Side-chain changes in a nanobody against an antibiotic biosynthesis monooxygenase

The starting design is a 118-residue nanobody that sits against a mostly helical patch of an antibiotic biosynthesis monooxygenase from Alphaproteobacteria. The structures here are computed, so read every effect on binding as a prediction, not a measurement.

Target: MPFAITVDFELAEGAREEFLKLVKANAAASVRDEPGCSRFDVLTPRGVGGGGDRVFLYEIYDDRTAFEAHLRTPHFADFDSATRPLVRRKTVVEFDVSEGGAP

Starting nanobody: QVQLVESGGGLVQPGGSLRLSCVDSRSIVSNSPLNWYRQAPGKERELVAALALSGLTDYADSVKGRFTISRDNAKNTVYLQMRDLKPEDTAVYYCNLYDLAAQKRSPWGQGTQVTVSS

Co-folded model of the target and the binder:
């Protein structure tokens, strides 16, 4: 069963541009270099009240073992250490995927 | 490839101060997020201070209020100003940056030794 992760980042003021560069590098490396990572979306809220200081991630892994392997990668470690001053709050939620969308 | 050089360590009495410097061979210190780490004998390397490209900072709880990370772009140097040093601050100190163009962290340098003893 696919294993999904959502991450909700609340960013420090002025951190958005730098954070997006770093998280996009981590996203690209995750899909490119991790056989167990099939999806890594970087989402920014649309509309009023949430745009500038919030970033949301949607990640799909083969299983929990694949997610744990992701946490041990060099690209995750690099991202995590470089973004530490940029993040005020990080909320991670785990999901089982009960119904997937097309392709 | 980026090579970072740490300097400014030494022997100091408790309560003393030191300023560590981090410079690079490629002059990318001014355009990269940069962290200071330390490693005491028999312990794992730990994050001490972090400096984002935007100028935002974060510190380990054990050094908050005593250590200050800063960047001098004109000199292409990042500093760690350490005040009110304690014996538990004794360690080899390393700087390390995230190279945005290469999308990876720099190699570890040799570090600089800080020894705080009465």

Numbering runs sequentially along each chain, without an antibody scheme. The binder's CDR2 covers the target's Pro85 and Leu86 and hydrogen bonds to its Glu18. CDR1 meets the target's Ser81 and Ala82, while CDR3 lies over its Leu22, Ala25 and Asp78. The binder's Asp58 and Arg105 form salt bridges with the target's Arg84 and Asp78, respectively. All changes are in the binder, and each variant is compared with the parent sequence, meaning the best design so far.

Leu56Ile/Gln103Asn, applied to this binder, yields a looser predicted binder. In the parent, CDR2's Leu56 rests against the target's Ala12, Ala15, Pro85 and Leu86, and CDR3's Gln103 reaches its Ala25. Isoleucine branches closer to the backbone and asparagine is shorter, so either might spoil the fit, but the variant has no reliable pose to check.

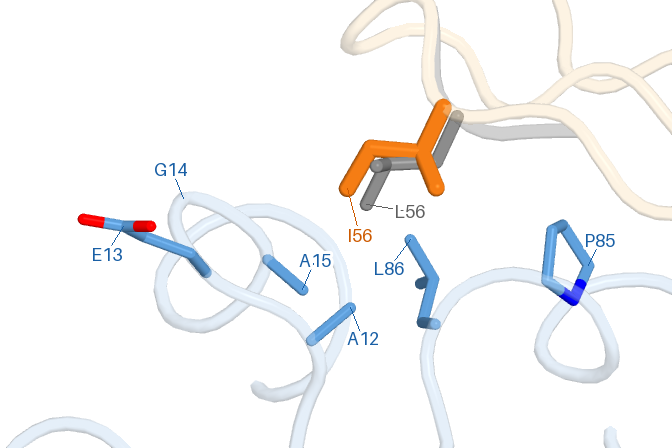
Leu56Ile near the target's Ala12, Ala15, Pro85 and Leu86, with the old side chain gray, the new one orange and target residues blue. Throughout, dashed lines are the polar contacts of just the one model drawn; the text counts only contacts that most of the models share.

Per the model, Leu56Ile/Tyr98Val/Leu100Phe probably lowers affinity a great deal. CDR3's Tyr98 normally spans the target's Leu22, Asp78 and Ala82, with Leu100 also against that leucine. The variant cannot be placed confidently, though valine seems too short to replace the ring. The starting design remains the parent.

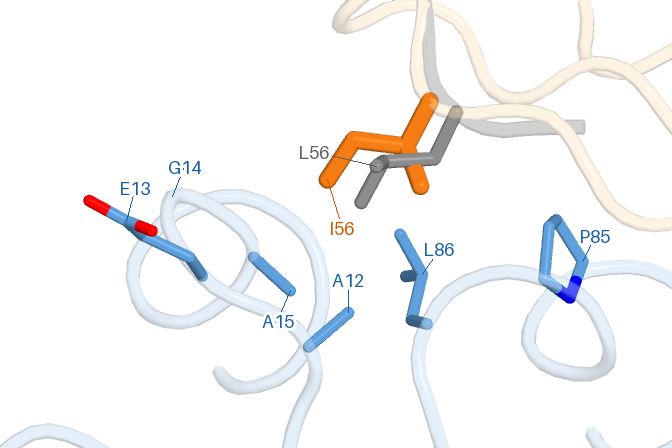
Leu56Ile among the target's Ala12 to Ala15, Pro85 and Leu86.

What Pro33Glu/Asn35Asp does to predicted binding is weaken it sharply. These CDR1 residues face a small, uncharged spot: Pro33 touches the target's Ala82, and Asn35 hydrogen bonds to the backbone of its Ser81. No trustworthy pose emerges, but burying two carboxylates there would plausibly be costly.

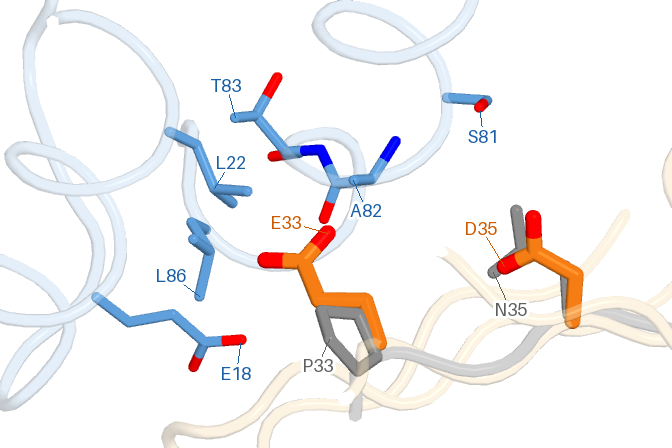
Pro33Glu/Asn35Asp laid onto the parent's pose, near the target's Ser81 and Ala82.

In silico, Leu51Val/Arg105Val should raise affinity. CDR2 position 51 only grazes the target's Pro85 with either residue. In CDR3, Val105 gives up the salt bridge to the target's Asp78 but keeps the packing and the backbone hydrogen bond, so the charge appears dispensable here. The binder's Leu56 also loses touch with the target's Leu86, and the contacts do not explain the gain. This variant becomes the parent.

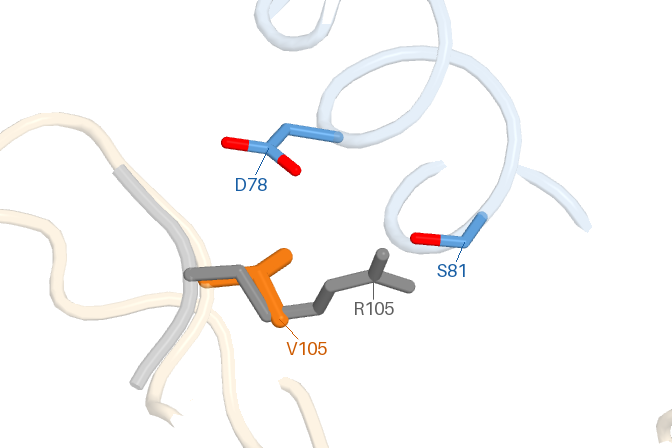
Arg105Val beside the target's Asp78 and Ser81.

Pro33Trp/Asn35Glu/Tyr98Met yields a much looser binder in the model, with no dependable pose. In this parent Pro33 just brushes the target's Glu18 and Ala82, while Asn35 and Tyr98 keep their original contacts. A large indole, an added charge and the loss of a flat ring could each disturb the area around the target's Ala82.

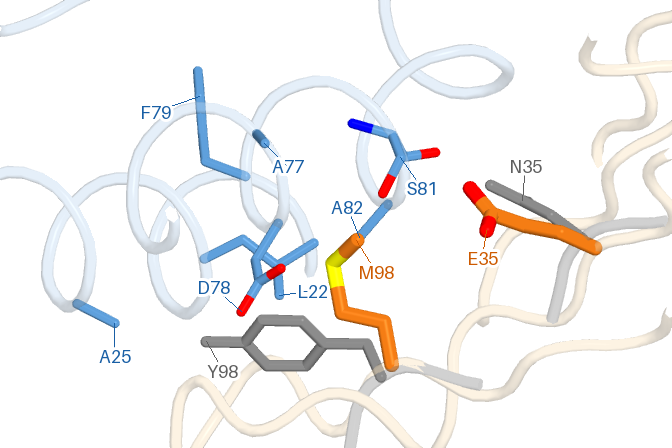
Tyr98Met and Asn35Glu laid onto the parent's pose, near the target's Leu22, Asp78, Ser81 and Ala82.

Per the model, Pro33Lys/Tyr98Phe probably lowers affinity steeply. Phenylalanine retains the ring that covers the target's Leu22 and Ala82 and drops only the hydroxyl, whereas lysine swaps a compact, rigid residue for a long, charged one. Lysine is the more drastic change, but without a credible pose I cannot assign the blame.

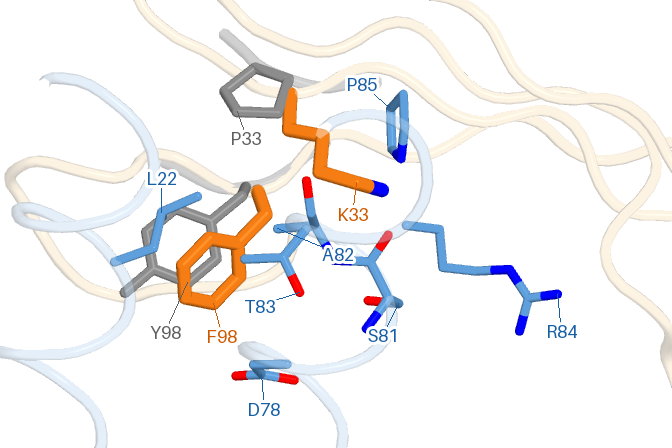
Tyr98Phe/Pro33Lys laid onto the parent's pose, near the target's Leu22, Asp78 and Ala82.

The predicted effect of Asp58Phe/Val105Arg is to weaken binding greatly. In the current parent, CDR2's Asp58 contacts only the target's Pro85, and Phe58 adds Arg84. Arg105 regains its salt bridge to the target's Asp78 and hydrogen bonds to Ser81, but loses the backbone bond to Asp78. The binder's Asn35 and Tyr37 also gain bonds to that serine, and Leu100 meets the target's Leu22. The lost backbone bond may matter, but these mostly added contacts do not account for such a drop.

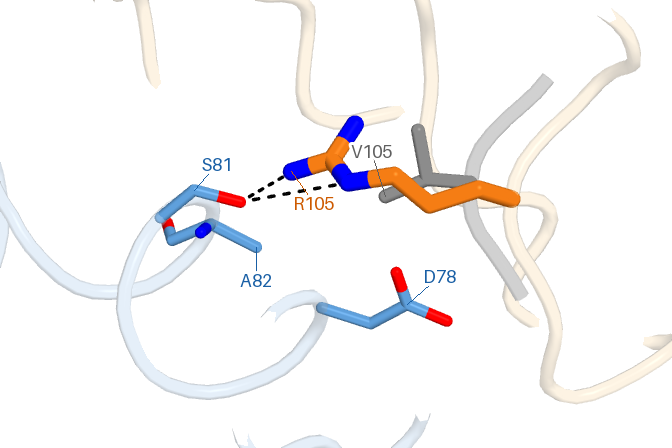
Val105Arg with the target's Asp78, Ser81 and Ala82.

In silico, Leu53Ile/Asp58Phe should raise affinity. Like the leucine before it, CDR2's Ile53 lies against the target's Glu18 and hydrogen bonds to it through the backbone. Phe58 again covers the target's Arg84 and Pro85, a sensible place for a ring, since proline and the arginine stem offer nonpolar surface. The binder's Pro33 settles onto the target's Ala82, while Asn35 loses its bond to the target's Ser81. Both changes carry forward, although Phe58's mixed results suggest that context matters.

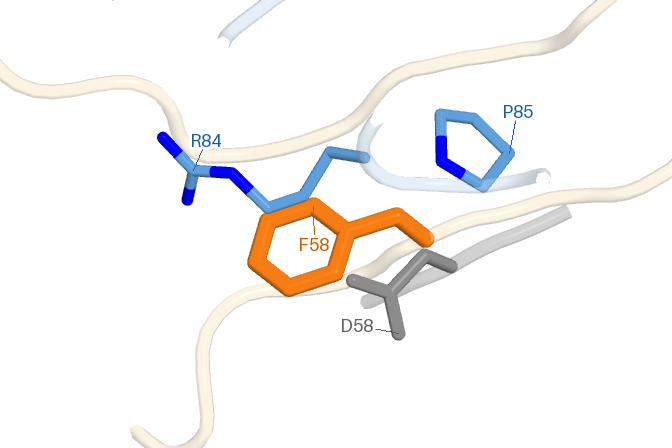
Asp58Phe against the target's Arg84 and Pro85.

Ser54Thr/Leu56His/Val105Arg, applied to this binder, yields a tighter predicted binder. CDR2's Thr54 preserves the backbone bond to the target's Glu18. Leu56 was touching the target's Ala12 and Pro85; His56 keeps those, recovers Leu86 and hydrogen bonds to the backbone of Glu13. A ring that can both pack and hydrogen bond seems well suited to this spot between loop and helix. Arg105 now makes the salt bridge to the target's Asp78 while keeping the backbone bond, and Pro33 gains the target's Leu22. The three changes share the credit and enter the parent sequence together.

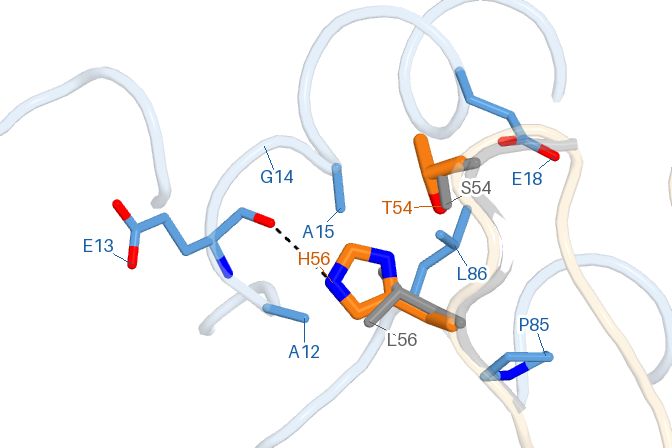
Leu56His and Ser54Thr near the target's Ala12, Glu13, Glu18, Pro85 and Leu86.

Per the model, Ala52His/Phe58Asp probably lowers affinity severely, and the pose becomes uncertain. CDR2's Ala52 sits against the target's Pro85 and Leu86, where a histidine may not fit. Aspartate meanwhile removes the ring covering the target's Arg84 and Pro85.

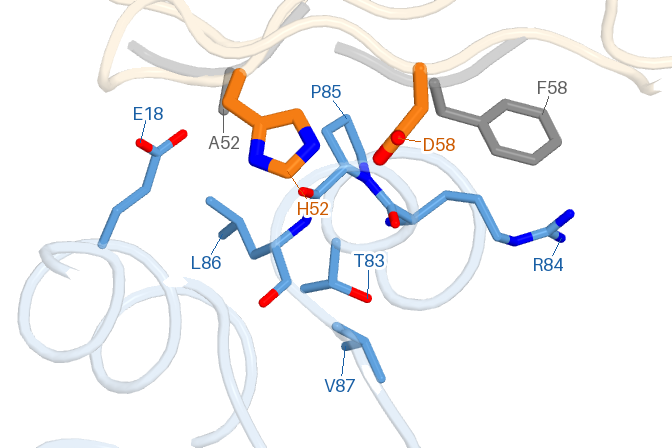
Ala52His/Phe58Asp laid onto the parent's pose, near the target's Arg84, Pro85 and Leu86.

What Thr57Ile/Arg105Phe does to computed binding is weaken it substantially. CDR2's Thr57 hardly reaches the target's Pro85, and phenylalanine cannot replace Arg105's salt bridge to the target's Asp78. Valine was accepted at 105 earlier, so lost charge may not be the whole story. There is no reliable pose to settle it.

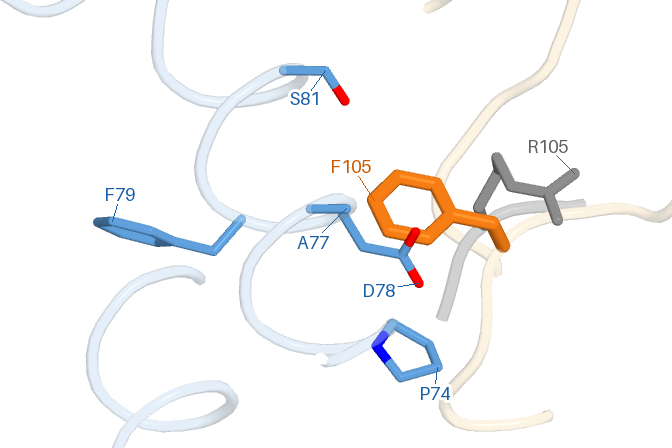
Arg105Phe laid onto the parent's pose, beside the target's Asp78 and Ser81.

In silico, Ala50Met/Phe58Val should lower affinity by a wide margin. Both CDR2 positions press on the target's Pro85 in the parent. The variant has no convincing placement, but methionine may crowd that proline while valine covers less of it than the ring did.

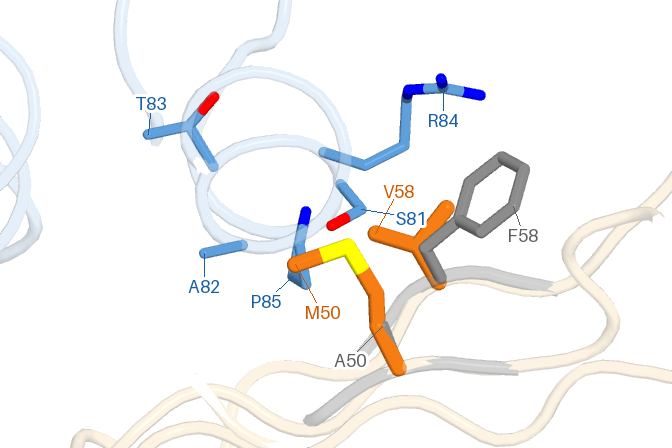
Ala50Met/Phe58Val laid onto the parent's pose, near the target's Arg84 and Pro85.

Ile53Tyr/Arg105His yields a far looser predicted binder, again without a dependable pose. Tyrosine adds bulk where Ile53 meets the target's Glu18. Histidine, shorter than arginine and mostly neutral, is a doubtful partner for the target's Asp78. Either might displace a backbone hydrogen bond.

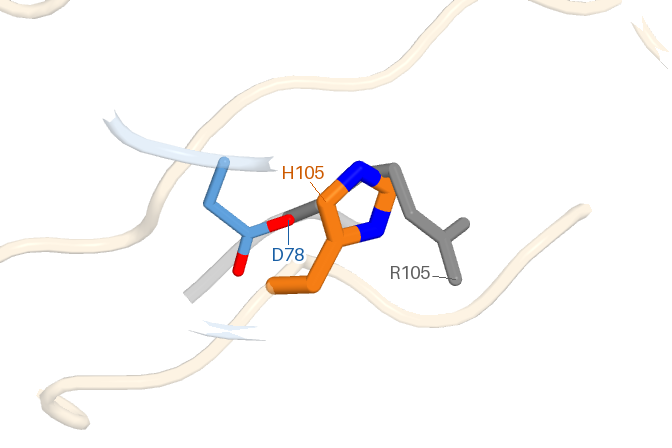
Arg105His next to the target's Asp78.

Per the model, Asn35Arg/Tyr98Phe probably lowers affinity markedly. Asn35 only skims the target's Ser81 and Ala82 in this parent, and Arg35 hydrogen bonds to the serine. Phe98 holds the target's Leu22 and Asp78 but loses Ala82, while the binder's Leu100 picks up the target's Lys21 and Leu22. My guess is that the new bond does not pay for fitting a long, charged side chain into this space.

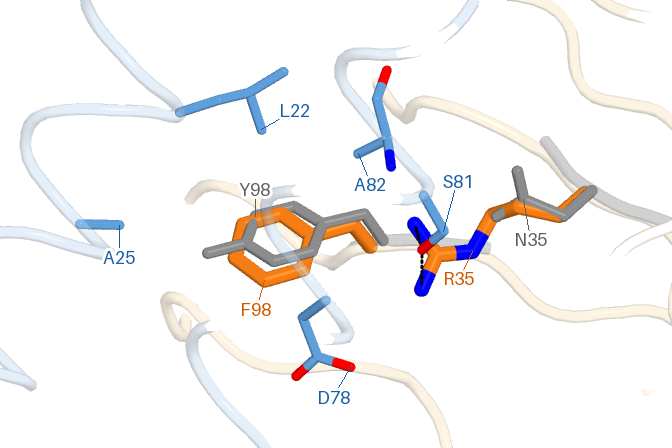
Tyr98Phe/Asn35Arg near the target's Leu22, Asp78, Ser81 and Ala82.

The modelled effect of Pro33Leu/Phe58Asp is to weaken binding heavily. Leu33 still touches the target's Leu22 and Ala82, and Asp58 still touches its Arg84 and Pro85, without a salt bridge. Elsewhere, the framework's Tyr37 and Leu47 lose the target's Ser81, and Tyr98 loses its Ala82. The binder's Thr54, His56 and Leu100 gain packing on the target's Glu18, Ala15 and Leu22, respectively. That suggests a shift away from the center of the site.

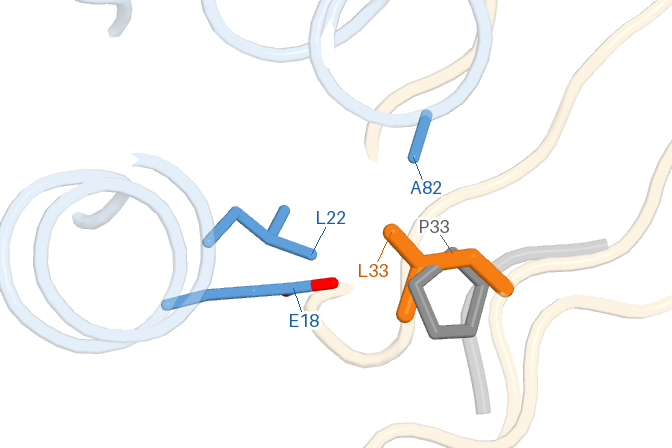
Pro33Leu with the target's Glu18, Leu22 and Ala82.

In silico, Val51Phe/His56Val/Arg105Lys should lower affinity considerably, and no clear pose is found. Valine at 56 cannot make histidine's side-chain bond to the backbone of the target's Glu13, and phenylalanine adds bulk at a position that scarcely meets the target. Lysine keeps a positive charge near the target's Asp78, which does not rescue the combination.

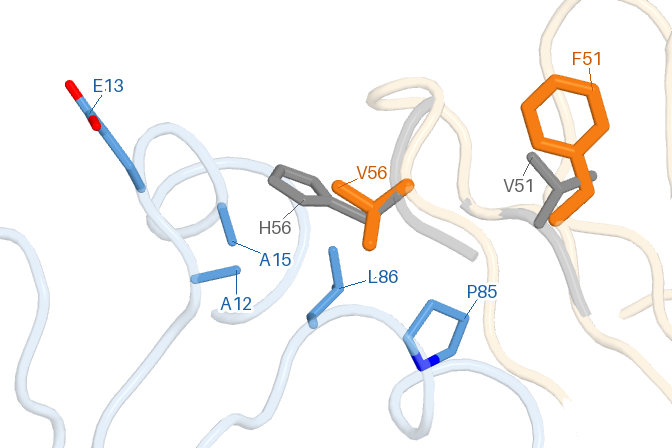
His56Val and Val51Phe laid onto the parent's pose, near the target's Ala12, Glu13, Pro85 and Leu86.

Phe58Thr/Lys104Leu, applied to this binder, yields a much looser binder by prediction. CDR3's Lys104 has only slight contact with the target's Asp78, though its charge may help nearby. Threonine offers the target's Arg84 and Pro85 far less surface than phenylalanine. With the pose unresolved, both explanations stay open.

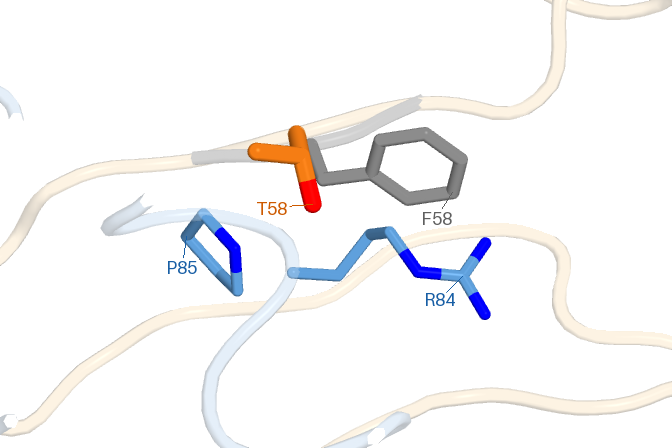
Phe58Thr laid onto the parent's pose, beside the target's Arg84 and Pro85.

Per the model, Asn35Asp/Arg105Thr probably lowers affinity strongly. It adds a negative charge by the target's Ser81 and Ala82 and removes the positive partner of its Asp78. The variant cannot be positioned reliably, but threonine resembles the valine accepted earlier, which makes me suspect the aspartate more.

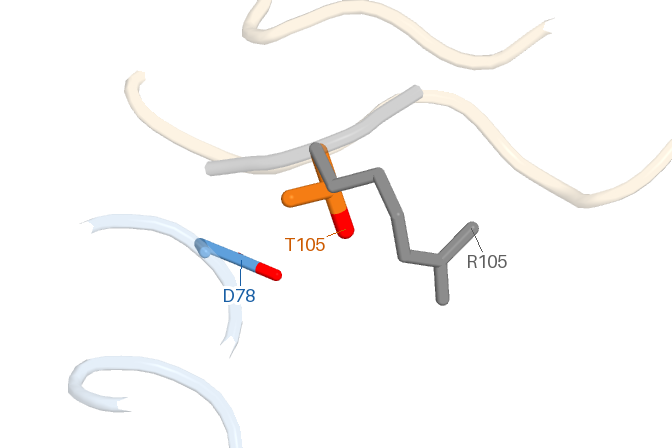
Arg105Thr laid onto the parent's pose, beside the target's Asp78.

What Asn35Tyr/Phe58Asn does to predicted binding is weaken it. Tyr35 makes fuller contact with the target's Ser81 and Ala82 and hydrogen bonds to the alanine's backbone, while Asn58 stays on the target's Arg84 and Pro85. However, the binder's Pro33, Tyr37 and Tyr98 lose the target's Leu22, Ser81 and Ala82, respectively. The larger residue at 35 may gain its contacts at its neighbors' expense.

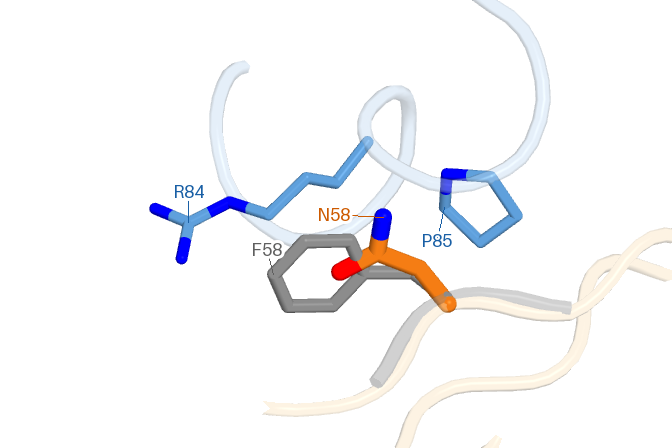
Phe58Asn against the target's Arg84 and Pro85.

The best design overall is the one produced by Ser54Thr/Leu56His/Val105Arg. It differs from the start by Leu51Val/Leu53Ile/Ser54Thr/Leu56His/Asp58Phe, all in CDR2, with Arg105 restored. It is predicted to bind far better than the starting design, and its modelled interface is confident.

Final nanobody: QVQLVESGGGLVQPGGSLRLSCVDSRSIVSNSPLNWYRQAPGKERELVAAVAITGHTFYADSVKGRFTISRDNAKNTVYLQMRDLKPEDTAVYYCNLYDLAAQKRSPWGQGTQVTVSS

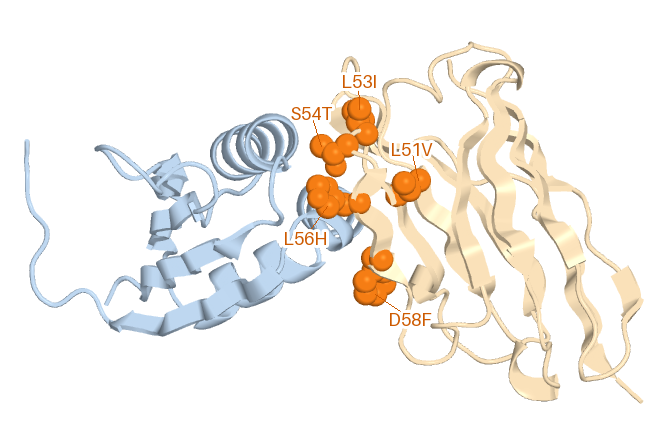
The whole final complex, with the target pale blue, the binder pale orange and side chains that differ from the start as orange spheres.

For this target, the predictions favor close coverage of its Arg84, Pro85 and Leu86: small alanines at binder positions 50 and 52, an aromatic ring at 58, and a histidine at 56 that also bonds to the backbone of the target's Glu13. They favor backbone hydrogen bonds from binder positions 53 and 54 to the target's Glu18, with modest side chains there, and from 105 to its Asp78. Arginine at 105 can add a salt bridge, though valine also served in one context. Around the target's Leu22, Ser81 and Ala82, they favor keeping the binder's Pro33 and Tyr98, supported by framework Tyr37 and Leu47.

The predictions disfavor charge or bulk at binder positions 33 and 35, larger residues at 50 and 52, and smaller ones in place of Phe58. Since every variant combines changes, these are patterns across variants and no single change is isolated. Extra contacts alone are a poor guide, as several variants gain them and still lose predicted affinity.